How does a binder grip a surface that offers exposed backbone, greasy side chains and positive charge side by side? Backbone needs aligned hydrogen-bond partners, hydrocarbon needs cover, and charge needs water or a counterion. That was the problem posed by this site on ferrous iron transport protein A from Proteocatella, where strand residues Ser56 to Asn61 lay beside a helix bearing Val23, Arg26, Leu27 and Leu30. All structures and outcomes here were computed, with designs judged on their predicted interfaces and no affinity measured.

The target sequence, possibly one domain of the protein, was: MPLSMAATNNEVTVMDFRGNSSVTRRLNELGLVKGTRIKVIQGSRNGSMLIKVLNSKLVINLSTAHGVIVA

The starting binder was this nanobody: EVQLQASGGGLVQAGGSLRLSCAASGRTFSIVLTAWFRQAPGKEREFVTAIVWSDGSTSYTDSVKGRFTISRDNAKNTVYLEMNSLKPEDTAVYYCATTQIFDERLTGRGGQYDYWGQGTQVTVSS

The predicted pose of the binder on its target:
């Protein structure tokens, strides 16, 4: 499912990317690669969501999150 | 795509105040955070302050804490920087920048920002 649909407090794993290639490259540089576990700290709210990856918190807009496929 | 218009710069005496504006247009729904950077002649561009659009949380570089205030007007898609107690050291071109992906570890890294305004000159005389 798209990351944008993941609920608050869920832990999900990155399966694939289907968004813009330059955005995908930037996500990869920040630690989001296939197999990465993501904690959804705050699901979709006000056009963005808050996630935890490794030891960092990321705020991403929902269109970016939609391009990240998770399980 | 996002377009940014920075304005409000000028010449002021030390101790004076200015209010900068950064008006966003285009795909403003994509904006997660707006930051202000500044660059003095012959110096590297440096981070000044940022605000997260969704929750209004802010960060400031140490040299401006207590003197500068960043805020956002949701209705106008505009971010403001109120600058008080200005010092000659604050003289610089001020740039606003936005990103659709914000990593708090990289707040001060210019390369993490997707769109930049043209800048507005702030000059503080002694």
């Amino acid at each position: 499912m798209p990351l944008s649909m993941a609920a608050t407090n869920n832990e999900v794993t990155v399966m694939d990317f289907r968004g813009n290639s330059s955005v995908t490259r930037r996500l990869n540089e920040l630690g989001l690669v296939k197999g990465t576990r993501i904690k959804v700290i705050q699901g979709s709210r006000n056009g963005s969501m808050l996630i935890k990856v490794l030891n960092s918190k990321l705020v991403i807009n929902l269109s970016t999150a939609h391009g990240v496929i998770v399980a | 795509e996002v377009q940014l218009q920075a304005s409000g710069g000028g010449l002021v005496q030390a101790g004076g105040s200015l209010r900068l504006s950064c008006a966003a247009s285009g795909r403003t729904f994509s904006i997660v955070l707006t930051a202000w950077f500044r660059q003095a002649p012959g110096k590297e561009r440096e981070f000044v302050t940022a605000i997260v659009w969704s929750d209004g949380s802010t960060s400031y570089t140490d040299s401006v804490k207590g003197r500068f205030t960043i805020s956002r007007d949701n209705a106008k898609n505009t971010v403001y920087l109120e600058m008080n107690s200005l010092k000659p050291e604050d003289t610089a071109v001020y740039y606003c920048a936005t990103t659709q992906i914000f990593d708090e570890r990289l707040t001060g890294r210019g390369g993490q920002y997707d769109y930049w305004g043209q800048g507005t000159q702030v000059t503080v005389s002694s």

Numbering ran sequentially along each chain, without an antibody scheme. The nanobody's CDR3 loop made most of the contacts: Gln100 and Phe102 paired backbones with target Asn61 and Val59, Ile101 nestled among hydrophobic side chains, and Asp114 formed a salt bridge with target Arg26. CDR1 and CDR2 added support near target Asn61 and Asn46.

The first variant changed the nanobody's Ser30 to Leu in CDR1 and Gln100 to Glu in CDR3, and it ranked higher than the start. Leu30 kept the serine's backbone hydrogen bond to target Asn61. Glu100 also retained a backbone-mediated bond to Asn61, but lost the glutamine's fuller pairing with it. These contacts did not explain the gain. Both mutations were carried forward.

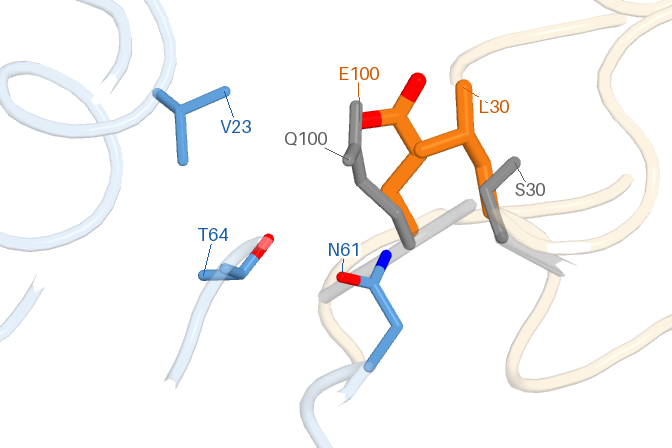
Gln100 to Glu and Ser30 to Leu near target Val23, Asn61 and Thr64, with old side chains gray, new ones orange and target residues blue. Each close-up shows one of several predicted models, with close polar atoms joined by dashes; only those that persist from model to model count as bonds in the text.

With Thr99 to Ala, Glu100 to Asp and Asp103 to Leu, all in CDR3, the modelled interaction got much weaker. Alanine has no hydroxyl, and Thr99's hydrogen bond to target Arg26 vanished, while Asp100 still bonded to target Asn61. Leu103 extended the packing from target Leu58 to target Leu30, and binder Phe29 reached target Ser63. The extra hydrophobic contact apparently could not offset the loss of polar groups.

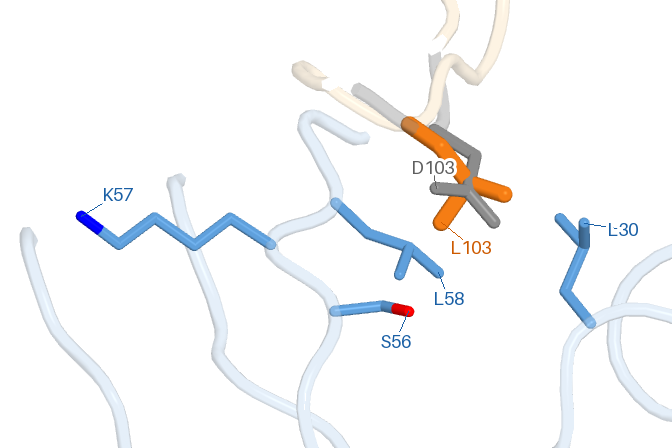
Asp103 to Leu beside target Leu30, Ser56, Lys57 and Leu58.

Combining the binder's Leu30 to Ile, Phe102 to Ser and Arg105 to Leu ranked far below the best design so far. No reliable binding arrangement emerged. Previously, Leu30 had bonded to target Asn61, Phe102 had lain against target Val59, and Arg105 had hydrogen-bonded to target Ser56. Serine offers little of a ring's covering surface and leucine has no polar side chain, so either could have contributed.

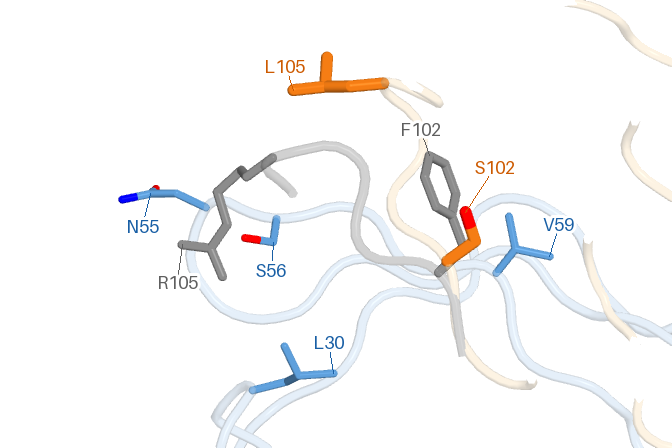
Phe102 to Ser and Arg105 to Leu, with target Leu30, Asn55, Ser56 and Val59.

Phe29 to Leu, Ser54 to Thr and Ile101 to Arg were together predicted to weaken binding sharply, and the nanobody's placement became uncertain. Phe29 had only grazed target Asn61, while Ser54 in CDR2 had hydrogen-bonded to target Asn46 and Ser48. Ile101 had been tucked against target Arg26, Leu27, Ile60 and Thr64. Arginine there would push positive charge into a greasy hollow beside another arginine, making it the likeliest suspect.

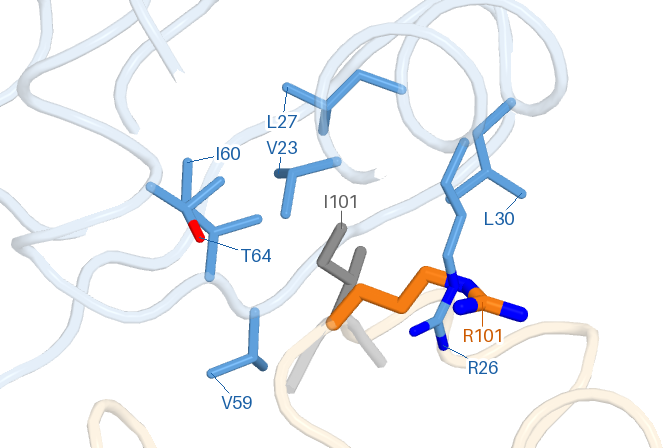
Ile101 to Arg, laid onto the earlier design's pose, among target Val23, Arg26, Leu27, Leu30, Val59, Ile60 and Thr64.

A variant carrying the binder's Leu30 to Asn, Thr99 to Arg and Arg105 to His also ranked far lower. Without a dependable model, the fate of these positions' hydrogen bonds, to target Asn61, Arg26 and Ser56 respectively, was unknown. Replacing Arg26's small hydroxyl partner with a bulky positive side chain could have caused both crowding and repulsion.

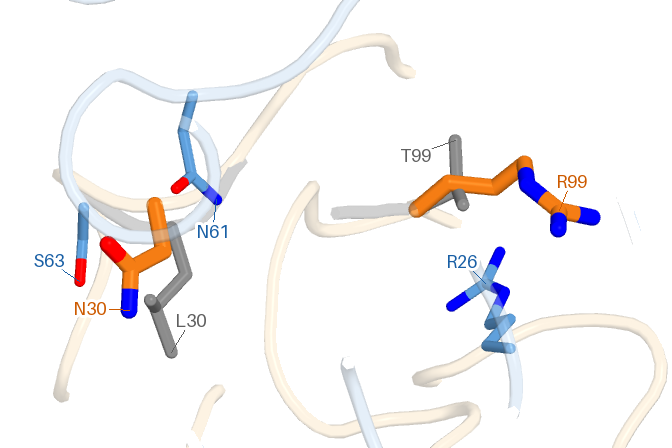
Thr99 to Arg and Leu30 to Asn, laid onto the earlier design's pose, near target Arg26, Asn61 and Ser63.

Glu100 to Asp, Phe102 to Glu and Asp103 to Ala made the modelled interaction far weaker, again without a trustworthy arrangement. The original residues had followed the target strand, meeting Asn61, Val59 and Leu58 in turn. A carboxylate is a poor cover for valine, and the shorter side chains at 100 and 103 may have removed further support.

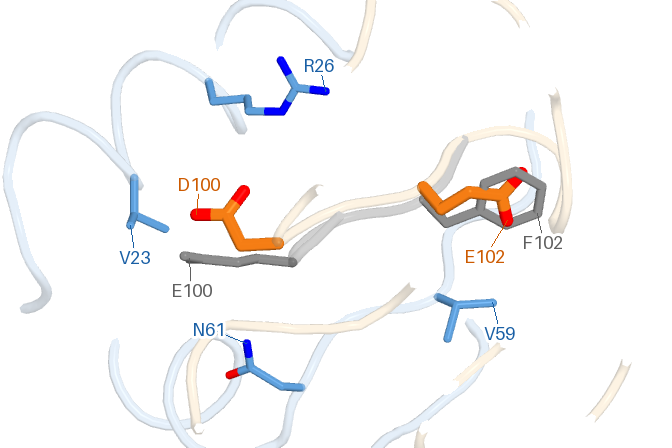
Glu100 to Asp and Phe102 to Glu, with target Val23, Arg26, Val59 and Asn61.

Next came Phe29 to Leu, Asp103 to Phe and Arg105 to Pro, and the ranking fell steeply. The complex could not be modelled with confidence. Phe29 had been marginal, but Asp103 had rested on target Leu58 and Arg105 had bonded to target Ser56. A large ring might not fit in the aspartate's place, and proline, which restricts the backbone and lacks an amide hydrogen, might have distorted CDR3.

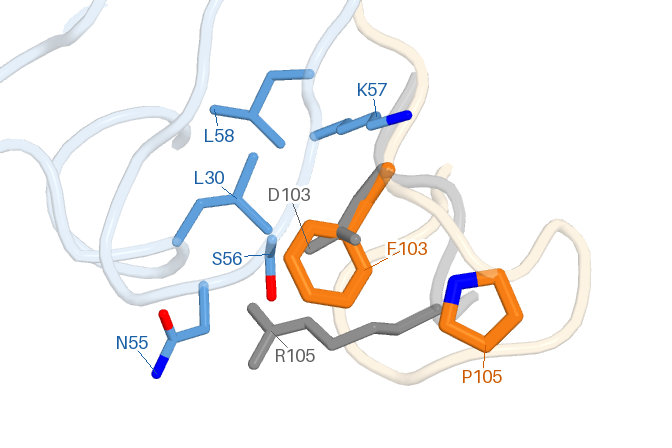
Asp103 to Phe and Arg105 to Pro beside target Leu30 and Asn55 through Leu58.

Trp53 to Ser in CDR2, with Gln112 to Glu and Asp114 to Met in CDR3, was predicted to strengthen binding. Position 53 made no lasting target contact before or after. Glu112 exchanged a backbone hydrogen bond to target Arg26 for a salt bridge, while Met114 gave up the aspartate's salt bridge and packed against target Val23 and Arg26. Arginine has a charged tip on a hydrocarbon stem, and this pair plausibly served both parts.

Elsewhere, binder Phe29 took over from binder Leu30 in bonding to target Asn61 and settled against target Ser63. Glu100 gained backbone pairing with Asn61, while Val32 left target Val59 and Ile60. No single mutation could be credited, and all three entered the best design so far.

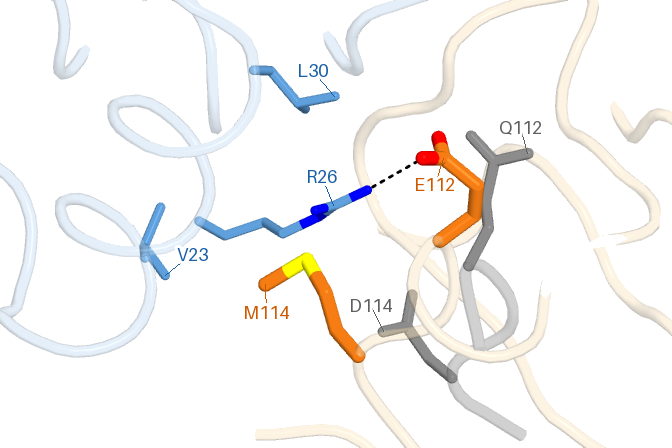
Asp114 to Met and Gln112 to Glu around target Val23, Arg26 and Leu30.

Phe102 to His, Asp103 to Ser and Glu104 to Tyr ranked much lower than that new design. His102 preserved the backbone pairing and packing with target Val59, and Tyr104 kept its pairing with target Lys57 while adding packing there. Ser103, however, lost the aspartate's hydrogen bond to target Ser56 and only brushed target Leu58. Glu100's backbone pairing with target Asn61 also went, and CDR1 slipped back to its earlier contacts, suggesting that the disturbance had spread.

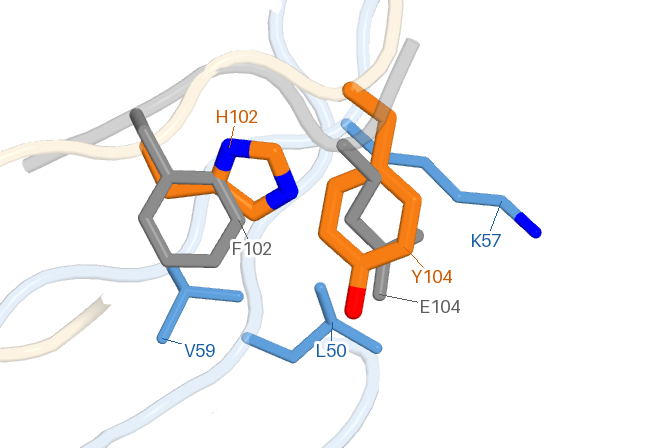
Glu104 to Tyr and Phe102 to His against target Leu50, Lys57 and Val59.

Phe102 to Trp with Asp103 to Ser left the modelled interaction much weaker too. Tryptophan maintained the contacts with target Val59, but serine again fell short of a firm hold on target Ser56 and Leu58. CDR1 reverted as before, and Glu100 lost its pairing with target Asn61 and a hydrogen bond to target Thr64. The shared serine was a plausible cause, although both variants had also replaced the phenylalanine.

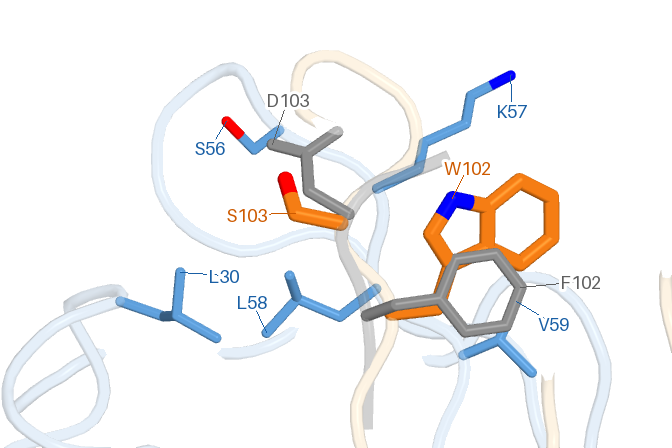
Phe102 to Trp and Asp103 to Ser, with target Leu30 and Ser56 through Val59.

Ser54 to Gly, Gly111 to Arg and Glu112 to Asp left the ranking essentially unchanged. Position 54 lost what had become a faint touch on target Asn46 and Ser48, and Arg111 merely skimmed target Arg26, where glycine had made a backbone hydrogen bond. Asp112 kept the salt bridge and packed on Arg26, suggesting that either acid could serve. None of these mutations was retained.

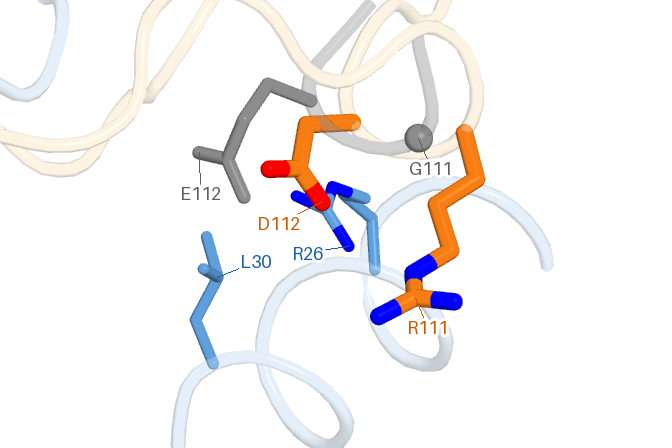
Glu112 to Asp and Gly111 to Arg near target Arg26 and Leu30.

A large drop in predicted binding followed Phe102 to Leu, Glu104 to Val and Met114 to Asp. Leu102 still paired with and covered target Val59. Val104 kept its backbone pairing with target Lys57, but its packing moved from Val59 to Lys57. Asp114 traded methionine's contact with target Val23 and Arg26 for a salt bridge. Glu100 again lost its pairing with target Asn61 and its bond to Thr64, and CDR1 shifted back. Reduced hydrophobic cover may have outweighed the added charge pair.

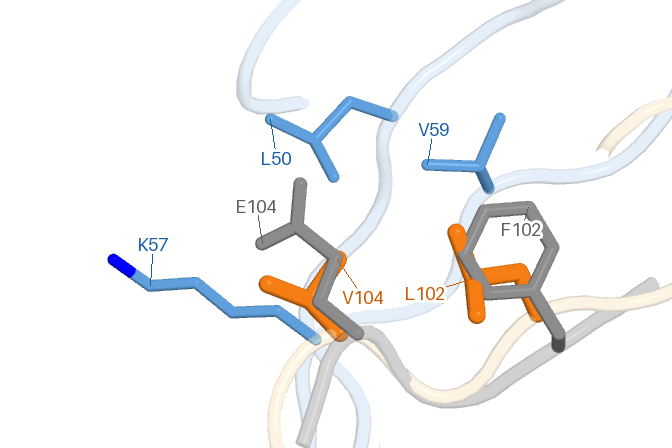
Glu104 to Val and Phe102 to Leu beside target Leu50, Lys57 and Val59.

The variant with Phe29 to Ser, Arg105 to Lys and Leu106 to Gly ranked higher. Ser29 kept the backbone hydrogen bond to target Asn61 while shedding the ring's packing on target Ser63. Arg105 had by then only grazed target Asn55 and Ser56, and neither Lys105 nor position 106, before or after, held a persistent contact. The contacts offered no explanation, though smaller side chains may have let the loops settle. This became the best design so far.

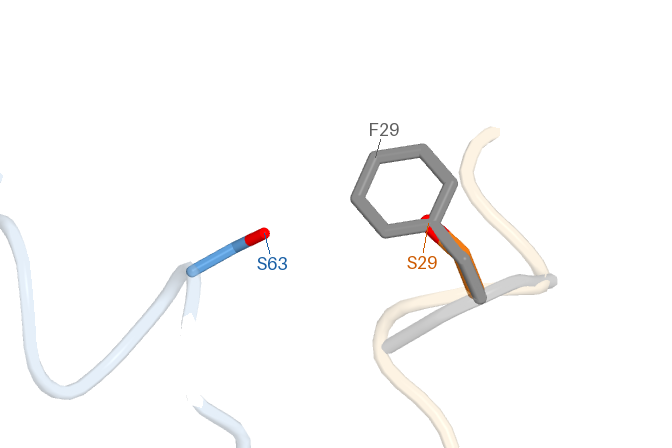
Phe29 to Ser next to target Ser63.

Mutating the binder's Leu30 to Asn and Gly111 to Ala made the modelled interaction weaker. Leucine had lightly touched target Asn61, Ser63 and Thr64, whereas asparagine packed on Asn61. Ala111 turned a glancing contact with target Arg26 into a backbone hydrogen bond. Those apparent gains left the decline unexplained.

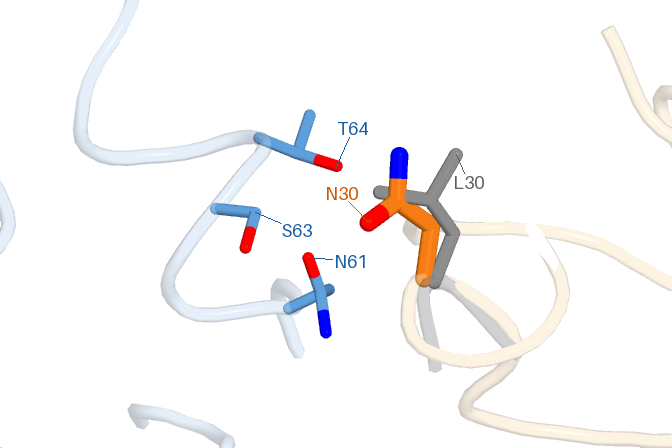
The binder's Leu30 to Asn near target Asn61, Ser63 and Thr64.

Val32 to Ser and Phe102 to Asn were predicted to weaken binding greatly, and no convincing complex was found. Val32 in CDR1 had leaned on target Asn61, and Phe102 on target Val59. Both replacements were smaller and more polar, so they probably stripped cover from the target strand.

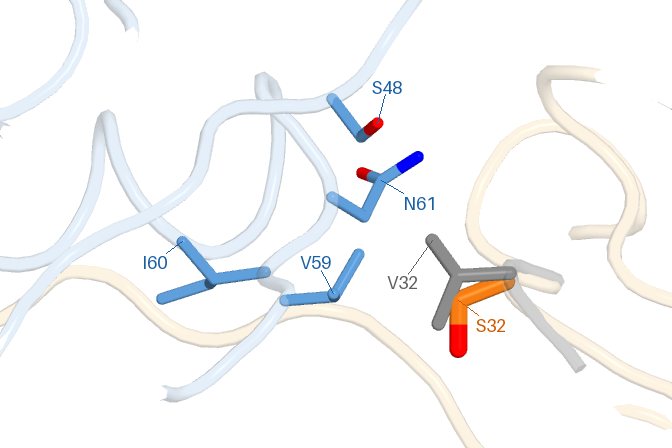
Val32 to Ser, laid onto the earlier design's pose, with target Ser48, Val59, Ile60 and Asn61.

The binder's Leu30 to Ser, Asp103 to Arg and Met114 to Asp ranked far lower. Position 30 stayed peripheral. Arg103 packed on target Leu30, Ser56 and Leu58, but lost the Ser56 hydrogen bond and brought positive charge close to target Arg26. Asp114 replaced packing on Arg26 with a salt bridge, and Glu112 gained a backbone bond to it. Meanwhile, binder Glu1 let go of target Asn20, and Glu104 of target Val59. Repulsion and lost packing could both have played a part.

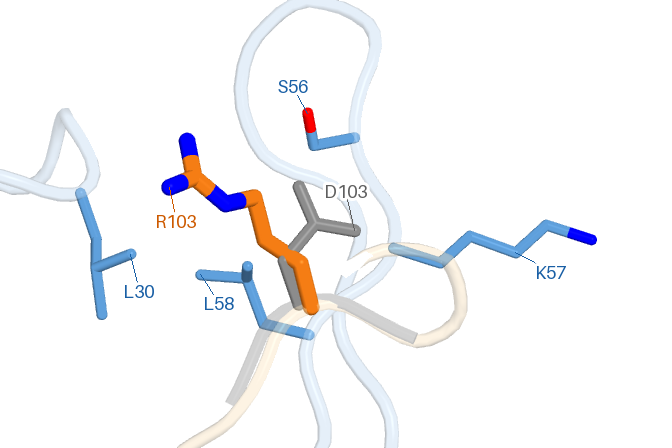
Asp103 to Arg among target Leu30, Ser56, Lys57 and Leu58.

With Ser54 to Ala and Phe102 to Leu, the modelled interaction weakened severely and the nanobody's position was in doubt. Ser54 had scarcely reached target Asn46 and Ser48, and its replacement by glycine had been tolerated in an earlier combination. Suspicion therefore fell on losing the phenylalanine over target Val59, whose flat ring leucine may have imitated poorly.

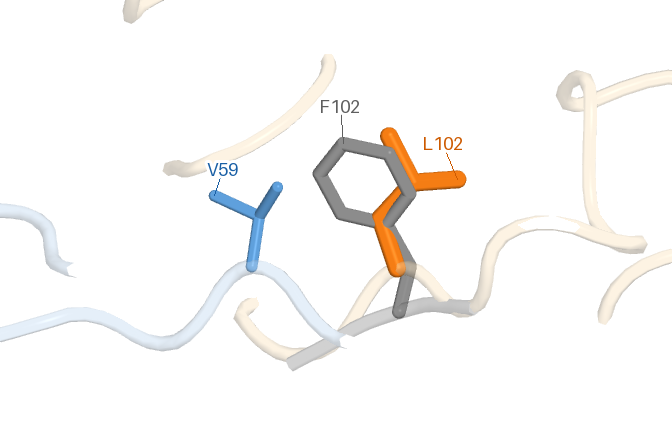
Phe102 to Leu beside target Val59.

The best design overall carried Phe29 to Ser, Ser30 to Leu, Trp53 to Ser, Gln100 to Glu, Arg105 to Lys, Leu106 to Gly, Gln112 to Glu and Asp114 to Met. It ranked far above the start, with a confidently predicted interface.

Its sequence was: EVQLQASGGGLVQAGGSLRLSCAASGRTSLIVLTAWFRQAPGKEREFVTAIVSSDGSTSYTDSVKGRFTISRDNAKNTVYLEMNSLKPEDTAVYYCATTEIFDEKGTGRGGEYMYWGQGTQVTVSS

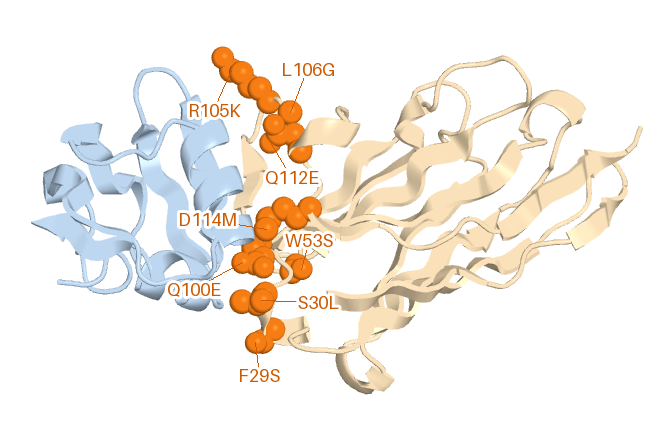
The final complex, with the target pale blue, the binder pale orange and side chains that differ from the start as orange spheres.

What did this target want? The predictions favored a CDR3 laid along its strand, with binder Glu100, Phe102 and Glu104 pairing backbones with target Asn61, Val59 and Lys57. They favored hydrophobic Ile101 against target Leu30 and Ile60, phenylalanine over Val59, and aspartate at 103 to bond with Ser56 while resting on Leu58. The long glutamates also reached target Thr64 from position 100, and Leu50 and Val59 from 104. Target Arg26 was best served by an acid at 112 and methionine's flexible, nonpolar chain at 114, while CDR1's Ser29 and Val32 supported target Asn61.

The predictions argued against positive charge at binder positions 99, 101 and 103 near target Arg26, and against giving up the packing at 114 for another acid. Every variant that replaced Phe102 or Asp103 ranked far lower, although each carried other mutations too. The favored binder kept that core intact and made its changes around it.